Client: The site on the HTH-type transcriptional repressor AllR mixes greasy side chains with acidic and polar ones. How does an antibody Fv cover the first kind while giving the others partners in place of water?

The target is: MTEVRRRGRPGQQEPSAQKGAQALERGIAILQYLEKSGGSSSVSDISLNLDLPLSTTFRLLKVLEGADFVYQDAQLGWWHIGLGAFNIGSAYIHNRDVLSVGGPFMRRLDV

The starting Fv is: VH: EVTLKESGPALVKPTQTLTLTCTFSGFSPSEEKMSFGWIRQPPGKALEWLANIYYSDKKQYNPSLKNRLTISKDTSKNQVVLTMTNMDPVDTATYYCARIYDFTYMVWGQGTMVTVSS VL: DIQMTQSPSSLSASVGDRVTITCLASEDIHDFLAWYQQKPGKAPKLLIYAAQYLDSGVPSRFSGSGSGTDYTLTISSLQPEDFATYYCQQSLDTPPTFGGGTKVEIK

In silico complex, binder last:
């Protein structure tokens, strides 16, 4: 059978939609792992700790890099949380002045 | 300095199961995340990857051999064990264990020659 | 599988010569490449990882270069202890695969 066609009854599987959600979950997991690791880690550690293939982990890191969520260390090749991720998070901080909550917002303003 | 040494039979008959042990030593306590692999080299031929076992206990096998291979690690004994079933004369080779860092084989054992013949 | 093609398969050179060995990957391996040296009867020894970085204790006459699919090992001034077989290996994808080797012989 060469190819499934969309004639008559629809297919029972939606693998492309499931794969899209899975890729997003994996990208989020990478960012969370980097945060837990002090803001940086090697691609091999990310791959092993998230149980992802190395090539998949690298490809996802490159997508995140394109959005400045991560960047690669030129000397050691380690991956770091990038300014793009900080900028997105700062939108939450701008709204917290209304609610007056401590923590990272307090440290950022504590000059 | 991590040192690796392979041990096992030098001669195996066809259809028998080969068991190879890699004993590692000479590491500092700070080297807790150690991963290992097995690679073989038939006489006069190129290197062929067999299996990896990572510090997370994740395992990977050469797809052409995966139903014949089992890799395990016993850190209490400082050993990595490879089992290969249904040996054949084409499996005659030097078998190496190696330490993996960043999916690169950083340190190799001296190798053990295994001959498969009647 | 990612195929690794080394060239030349062998070469003859004199002490002091500049030697260049090429490794071609069947697809982009994004610098996930290592170089090994193997002397007769001995295990392989890591020379270079991540395409360009020398392993600890490797002499500076060895260098790695390239990107994408094309990678090169260079020995700037060949020494007597450098006569060996050299292998490249990609580490991007499973199965990790090795080149066929390049034997460097004394002229």
């Amino acid at each position: 059978m060469t190819e499934v066609r969309r004639r008559g009854r629809p297919g029972q599987q939606e693998p492309s939609a499931q794969k899209g959600a899975q890729a997003l979950e994996r990208g989020i997991a990478i960012l969370q792992y980097l945060e837990k690791s002090g803001g940086s880690s090697s691609v091999s550690d990310i791959s092993l700790n998230l149980d992802l293939p190395l090539s998949t982990t690298f490809r996802l890191l490159k997508v995140l890099e394109g959005a400045d969520f991560v960047y690669q260390d030129a000397q050691l090749g380690w991956w770091h949380i990038g300014l793009g991720a900080f900028n997105i998070g700062s939108a939450y901080i701008h709204n917290r002045d209304v609610l007056s909550v401590g923590g990272p917002f307090m440290r950022r303003l504590d000059v | 300095e991590v040192t690796l040494k392979e041990s096992g039979p030098a001669l195996v008959k066809p259809t028998q199961t080969l068991t190879l042990t890699c004993t590692f030593s000479g590491f500092s306590p700070s080297e807790e995340k150690m991963s290992f692999g097995w690679i073989r080299q038939p006489p006069g031929k190129a290197l062929e990857w067999l299996a990896n076992i990572y510090y997370s206990d994740k395992k990977q096998y050469n797809p052409s051999l995966k139903n014949r291979l089992t890799i395990s690690k016993d850190t209490s004994k400082n050993q990595v064990v490879l089992t290969m079933t249904n040996m054949d004369p084409v499996d005659t080779a030097t078998y190496y264990c190696a330490r993996i860092y960043d999916f690169t084989y950083m340190v190799w054992g001296q190798g053990t020659m295994v001959t498969v013949s009647s | 599988d990612i195929q690794m093609t080394q060239s030349p398969s062998s070469l003859s050179a004199s002490v002091g010569d500049r030697v260049t060995i090429t490794c071609l990957a069947s697809e982009d391996i994004h610098d996930f490449l290592a170089w090994y040296q193997q002397k007769p009867g001995k295990a392989p020894k890591l020379l270079i990882y991540a395409a360009q970085y020398l392993d600890s204790g490797v002499p500076s006459r060895f260098s790695g270069s390239g990107s994408g699919t094309d990678y090169t090992l260079t020995i700037s001034s060949l020494q007597p202890e450098d006569f060996a077989t050299y292998y490249c290996q990609q580490s991007l994808d499973t199965p990790p695969t090795f080149g066929g080797g390049t034997k460097v012989e004394i002229k």

Consultant: Nothing here is measured, as structures and binding effects alike are computed. H: and L: mark the binder's heavy and light chains, unprefixed residues are AllR's, and numbering is sequential along each chain.

At the start, CDR-H2 covers Leu48 and makes polar contacts with Asp45, Asn49 and Asp51. CDR-H3 meets Ser44, Leu48 and Leu54, while the light chain lies against Val43, Leu54, Ser55 and Phe58.

Client: Could H:F103Y give the binder a tighter hold?

Consultant: No, the predicted hold is far looser. H:Phe103, in CDR-H3, rests against Ser44, Leu48 and Leu54, and the tyrosine design has no reliable pose. Its added hydroxyl may be costly to bury beside leucines.

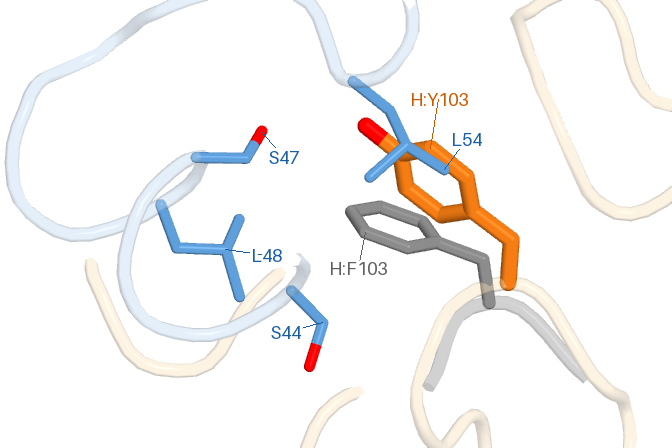
H:F103Y on the earlier pose, with the old side chain gray, the new one orange, and target residues Ser44, Ser47, Leu48 and Leu54 blue. In every panel, a dashed line is a polar contact in that particular model; a bond that most other predictions lack is treated as absent in the text.

Client: Does the Fv bind better with L:F32P?

Consultant: No, it is predicted to bind worse. L:Phe32, in CDR-L1, spans Val43, Leu54 and Phe58. The new contacts are uncertain, but proline lacks that reach and may distort the loop.

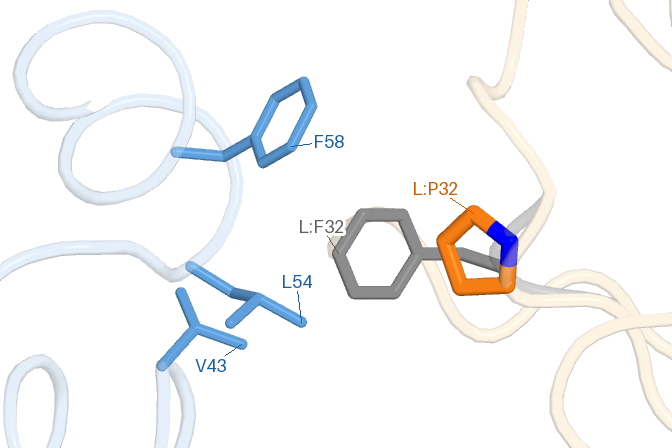
L:F32P on the earlier pose, beside Val43, Leu54 and Phe58.

Client: Is H:E32T likely to strengthen binding?

Consultant: No, it is expected to be about neutral. Neither side chain at this CDR-H1 position keeps contact with AllR, so the charge seems to matter little. The starting design remains the current lead.

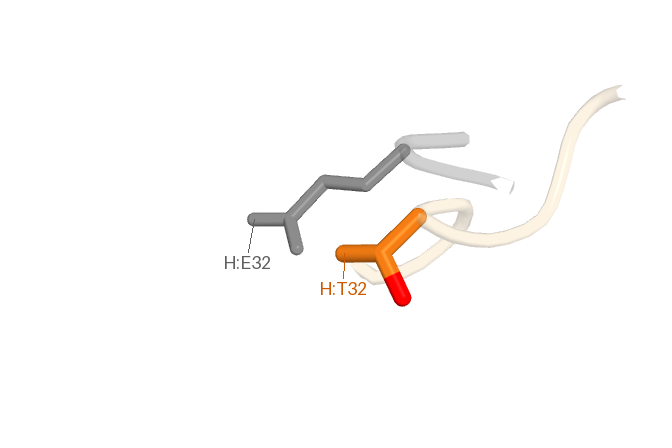
H:E32T, with no target residue close enough to draw.

Client: Hypothetically, would H:F103L make binding worse or better?

Consultant: Worse, by prediction. Leucine keeps this CDR-H3 position hydrophobic, yet the design cannot be placed confidently. Greasiness alone apparently cannot replace the ring's fit against Ser44, Leu48 and Leu54.

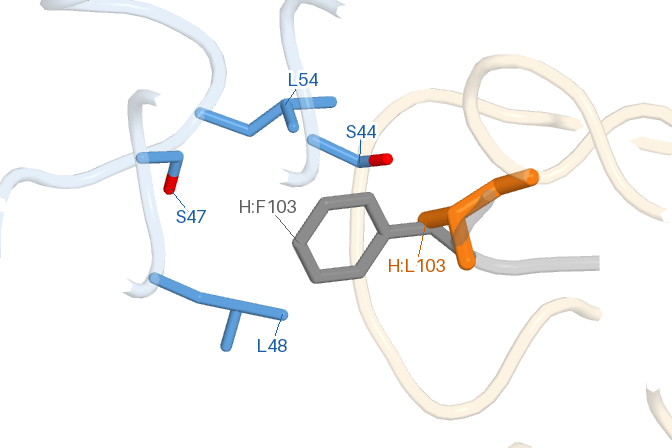
H:F103L beside Ser44, Ser47, Leu48 and Leu54.

Client: How would you characterise the impact of H:Y54L on the bound state?

Consultant: The modelled bound state is destabilised. H:Tyr54, in CDR-H2, leans on Leu48, and with leucine the pose is doubtful. A broad ring may cover that residue better than a branched chain does.

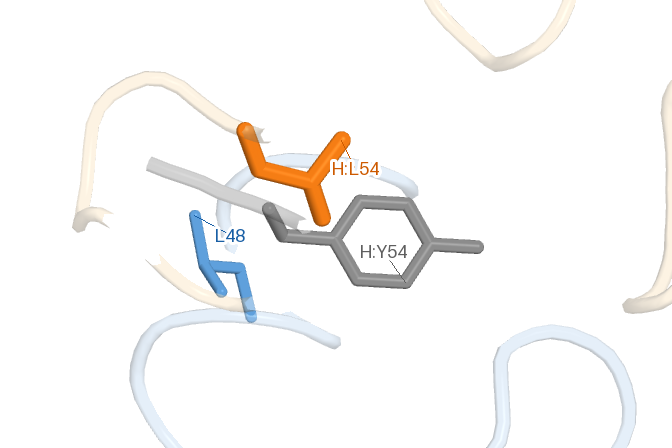
H:Y54L beside Leu48.

Client: Could L:F32M tighten the hold?

Consultant: No, the computed hold is looser, with no dependable pose. Methionine is nonpolar but flexible, and probably offers Val43, Leu54 and Phe58 a less defined surface than the ring does.

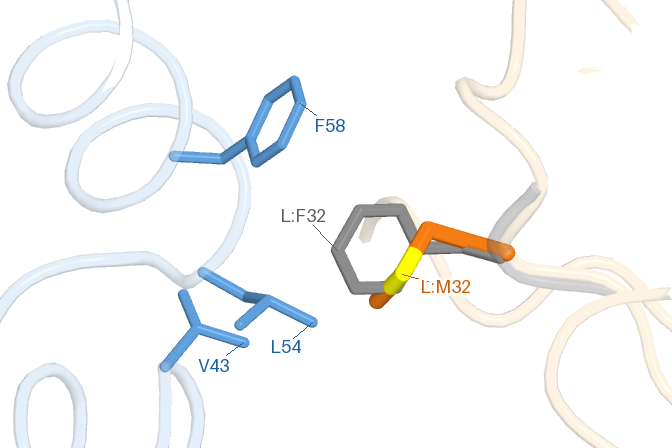
L:F32M on the earlier pose, near Val43, Leu54 and Phe58.

Client: Does binding improve with H:Y54D?

Consultant: No, it is predicted to be far worse. The pose is unresolved, but the mutation trades the ring on Leu48 for a short, charged group that presumably resists leaving water for a hydrocarbon neighbour.

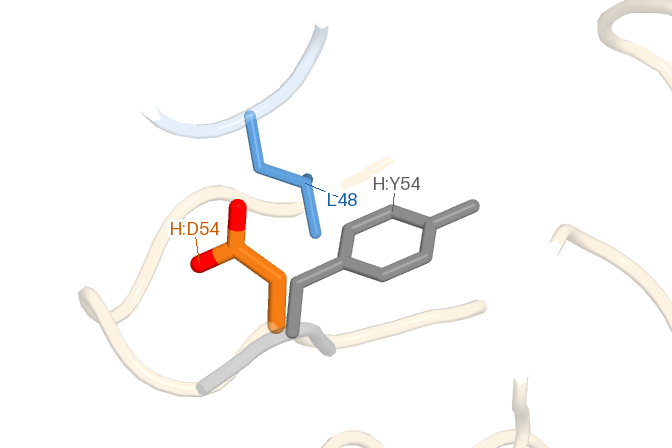
H:Y54D on the earlier pose, near Leu48.

Client: Is L:F32I likely to strengthen binding?

Consultant: No, it is expected to weaken it, and no trustworthy pose emerges. Like methionine, isoleucine is hydrophobic without being flat, which suggests that shape matters against Val43, Leu54 and Phe58.

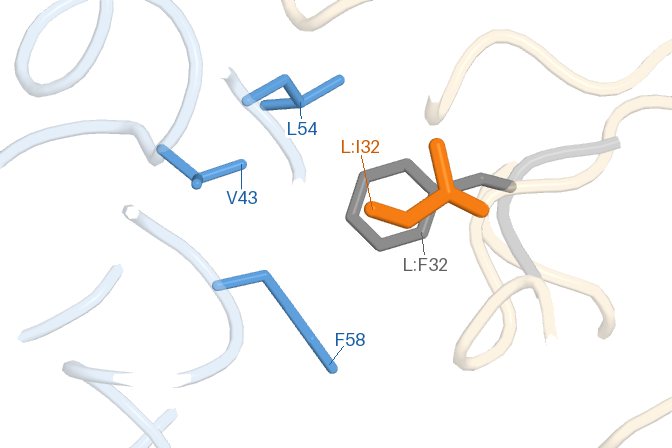
L:F32I beside Val43, Leu54 and Phe58.

Client: Would L:H30R make binding worse or better?

Consultant: Worse, as modelled. L:His30, in CDR-L1, sits against Phe58, whereas arginine's placement is uncertain. A compact ring may suit that aromatic neighbour better than a long, charged chain.

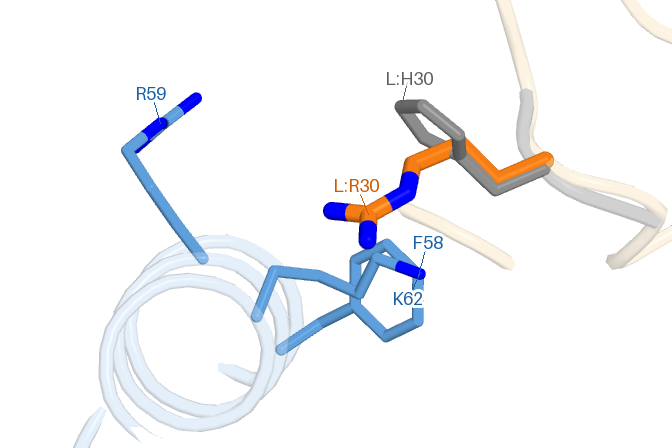
L:H30R on the earlier pose, near Phe58, Arg59 and Lys62.

Client: What does H:F103V do to the bound state?

Consultant: It is predicted to stabilise it, and this design becomes the current lead. Of the ring's contacts with Ser44, Leu48 and Leu54, valine keeps only Leu54, while H:Lys33 in CDR-H1 gains a salt bridge to Asp45. Since leucine fares worse here, shrinking is not the whole explanation. Valine's short, beta-branched shape may let the loops settle so that the charges pair.

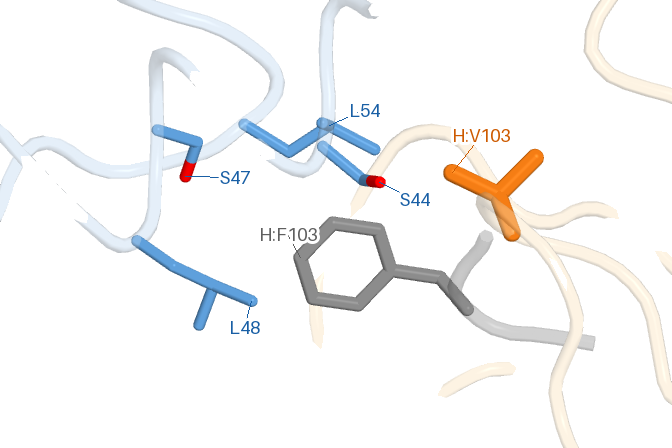
H:F103V beside Ser44, Ser47, Leu48 and Leu54.

Client: Could L:F32W give that design a tighter hold?

Consultant: No, a far looser one is predicted, with no settled pose. Tryptophan is aromatic too, but may be too bulky for the space phenylalanine fills among Val43, Leu54 and Phe58.

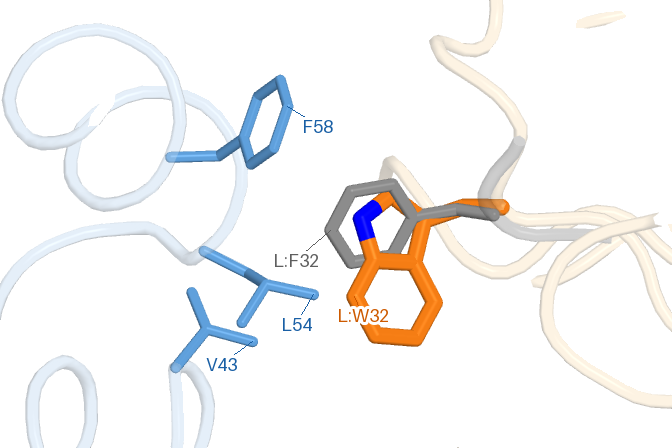
L:F32W on the earlier pose, beside Val43, Leu54 and Phe58.

Client: With H:Val103 in place, does the Fv bind better with H:Y54L?

Consultant: No, computed binding is far worse than the current lead's. The pose is again uncertain, so the change in CDR-H3 does not seem to make the ring on Leu48 dispensable.

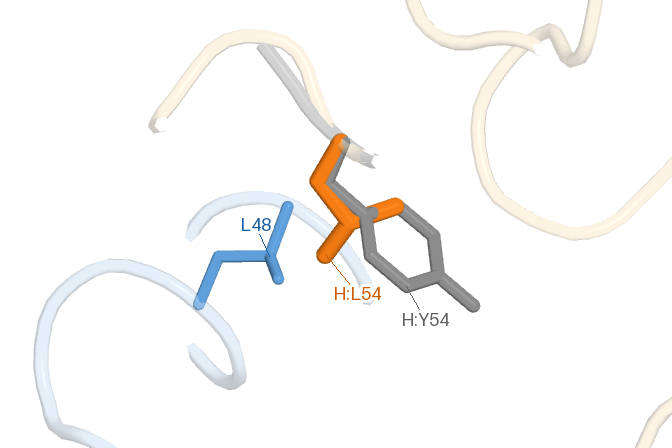
H:Y54L on the earlier pose, beside Leu48.

Client: Is H:S56V likely to strengthen binding?

Consultant: Yes, stronger binding is predicted, and the mutation joins H:F103V in the current lead. H:Ser56, in CDR-H2, only grazes Leu48, whereas valine packs against it. Replacing a small polar group with hydrocarbon probably extends the cover that H:Tyr54 and H:Tyr55 give this leucine.

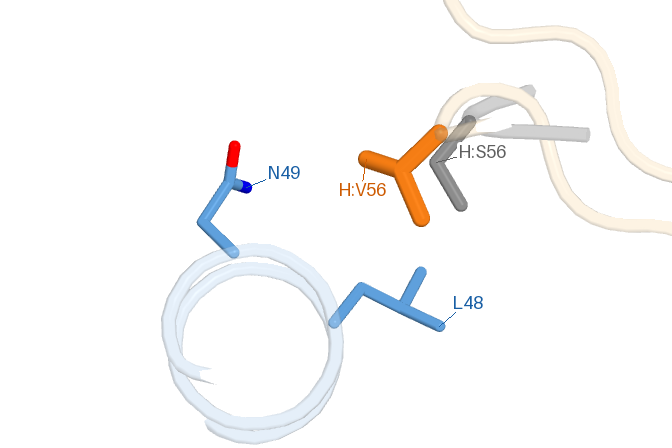
H:S56V beside Leu48 and Asn49.

Client: Hypothetically, would L:Y53K make binding worse or better?

Consultant: Better, by prediction, so it is carried forward too. L:Tyr53, in CDR-L2, merely brushes Ala74, while lysine hydrogen-bonds to the backbone of Gln75. Its flexible chain plausibly brings an amine to a carbonyl in this target loop that the rigid ring cannot reach.

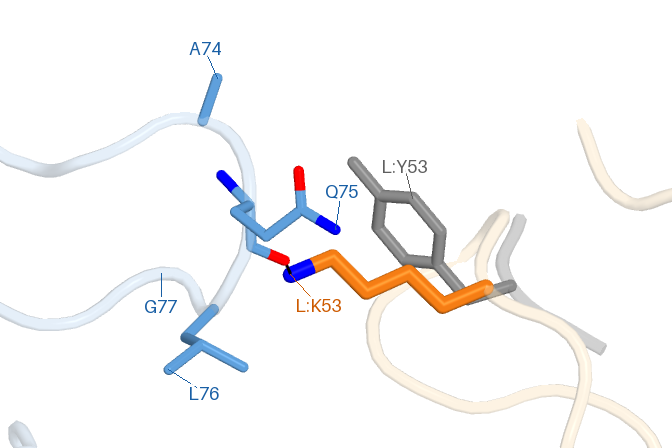
L:Y53K beside Ala74, Gln75, Leu76 and Gly77.

Client: How does H:P29V affect the bound state?

Consultant: The modelled bound state is essentially unaltered, and the mutation is not kept. Neither proline nor valine at this CDR-H1 position makes lasting contact with AllR.

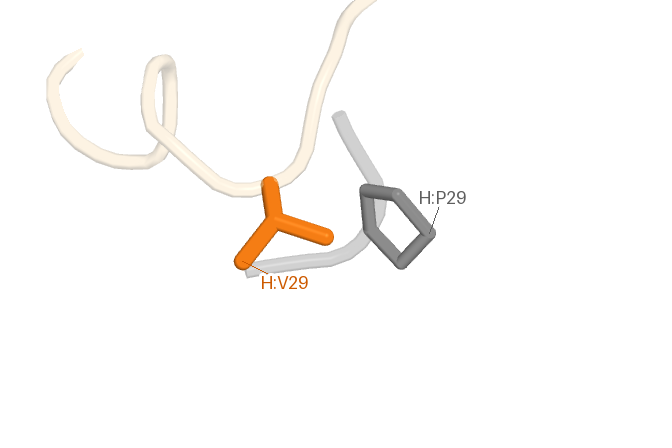
H:P29V, with the old binder laid onto the new pose and no target residue near enough to draw.

Client: Could L:F32R tighten the hold?

Consultant: No, the predicted hold is far looser. Arginine still lies against Phe58 but loses Val43 and Leu54. Elsewhere, H:Asp102 gains packing on Ser44 and a hydrogen bond to its backbone, and L:Lys53 bonds to the backbone of Ala74. These gains apparently cannot repay the lost packing and a charge beside a greasy patch.

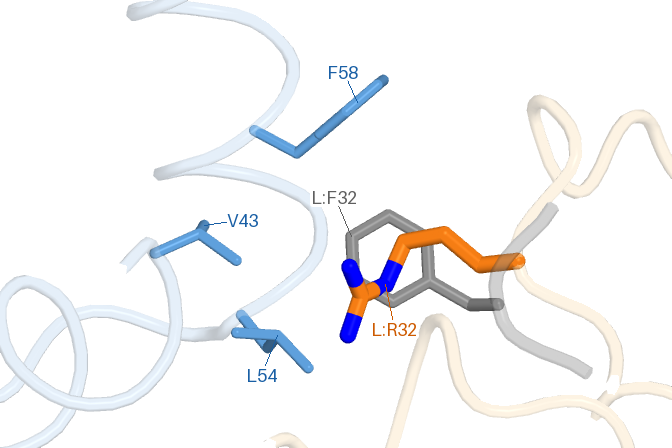
L:F32R beside Val43, Leu54 and Phe58.

Client: Does the Fv bind better with L:L92S?

Consultant: No, it is predicted to bind far worse. L:Leu92, in CDR-L3, presses against Ser55, while serine only skims Leu54 and Ser55. Leucine's bulk probably fills space here, even though its partner is polar.

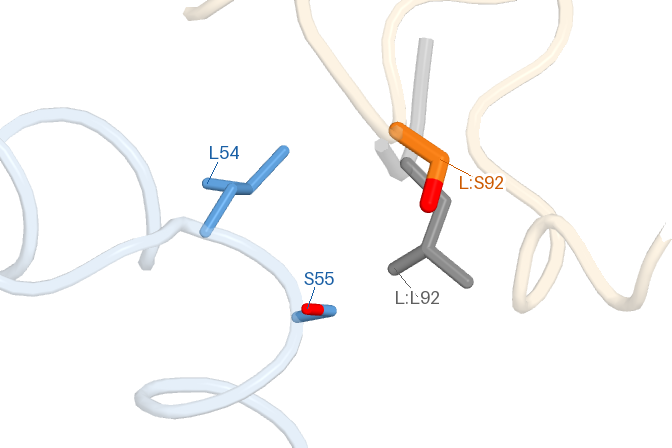
L:L92S beside Leu54 and Ser55.

Client: Which design comes out best overall?

Consultant: The one carrying H:F103V, H:S56V and L:Y53K. It is predicted to bind far better than the start, and its modelled interface is confident.

Its sequence is: VH: EVTLKESGPALVKPTQTLTLTCTFSGFSPSEEKMSFGWIRQPPGKALEWLANIYYVDKKQYNPSLKNRLTISKDTSKNQVVLTMTNMDPVDTATYYCARIYDVTYMVWGQGTMVTVSS VL: DIQMTQSPSSLSASVGDRVTITCLASEDIHDFLAWYQQKPGKAPKLLIYAAQKLDSGVPSRFSGSGSGTDYTLTISSLQPEDFATYYCQQSLDTPPTFGGGTKVEIK

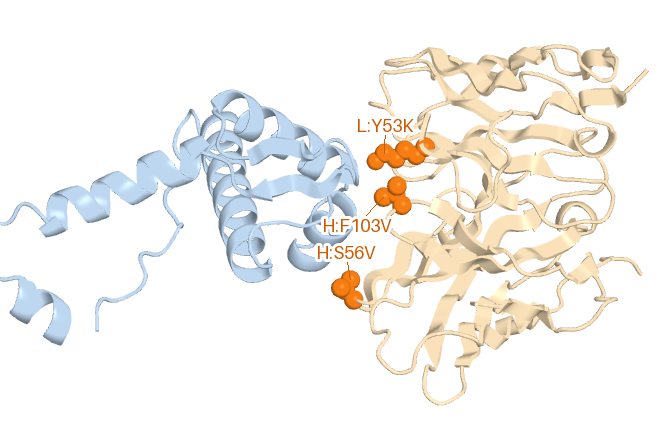
The whole final complex, with AllR pale blue, the binder pale orange and the side chains that differ from the start as orange spheres.

Client: So what does this target want from a binder?

Consultant: The predictions favor closely fitted cover for its hydrophobic residues. That means L:Phe32 across Val43, Leu54 and Phe58, the ring of L:His30 on Phe58, and compact H:Val103 on Leu54. Around Leu48 they favor aromatic H:Tyr54 and nonpolar H:Val56, and against Ser55 the bulk of L:Leu92.

The favored design also supplies polar partners: lysines at H:33 and H:58 for Asp45 and Asp51, and hydrogen bonds linking H:Tyr55 to Asp45 and Asn49, H:Asp102 to Ser44, and L:Lys53 to the Gln75 backbone. Of these, only L:Lys53 has its benefit isolated by a mutation.

The predictions disfavor new charges against the greasy patches, enlarging or removing the ring at L:32, losing the ring at H:54, tyrosine or leucine at H:103, and serine at L:92.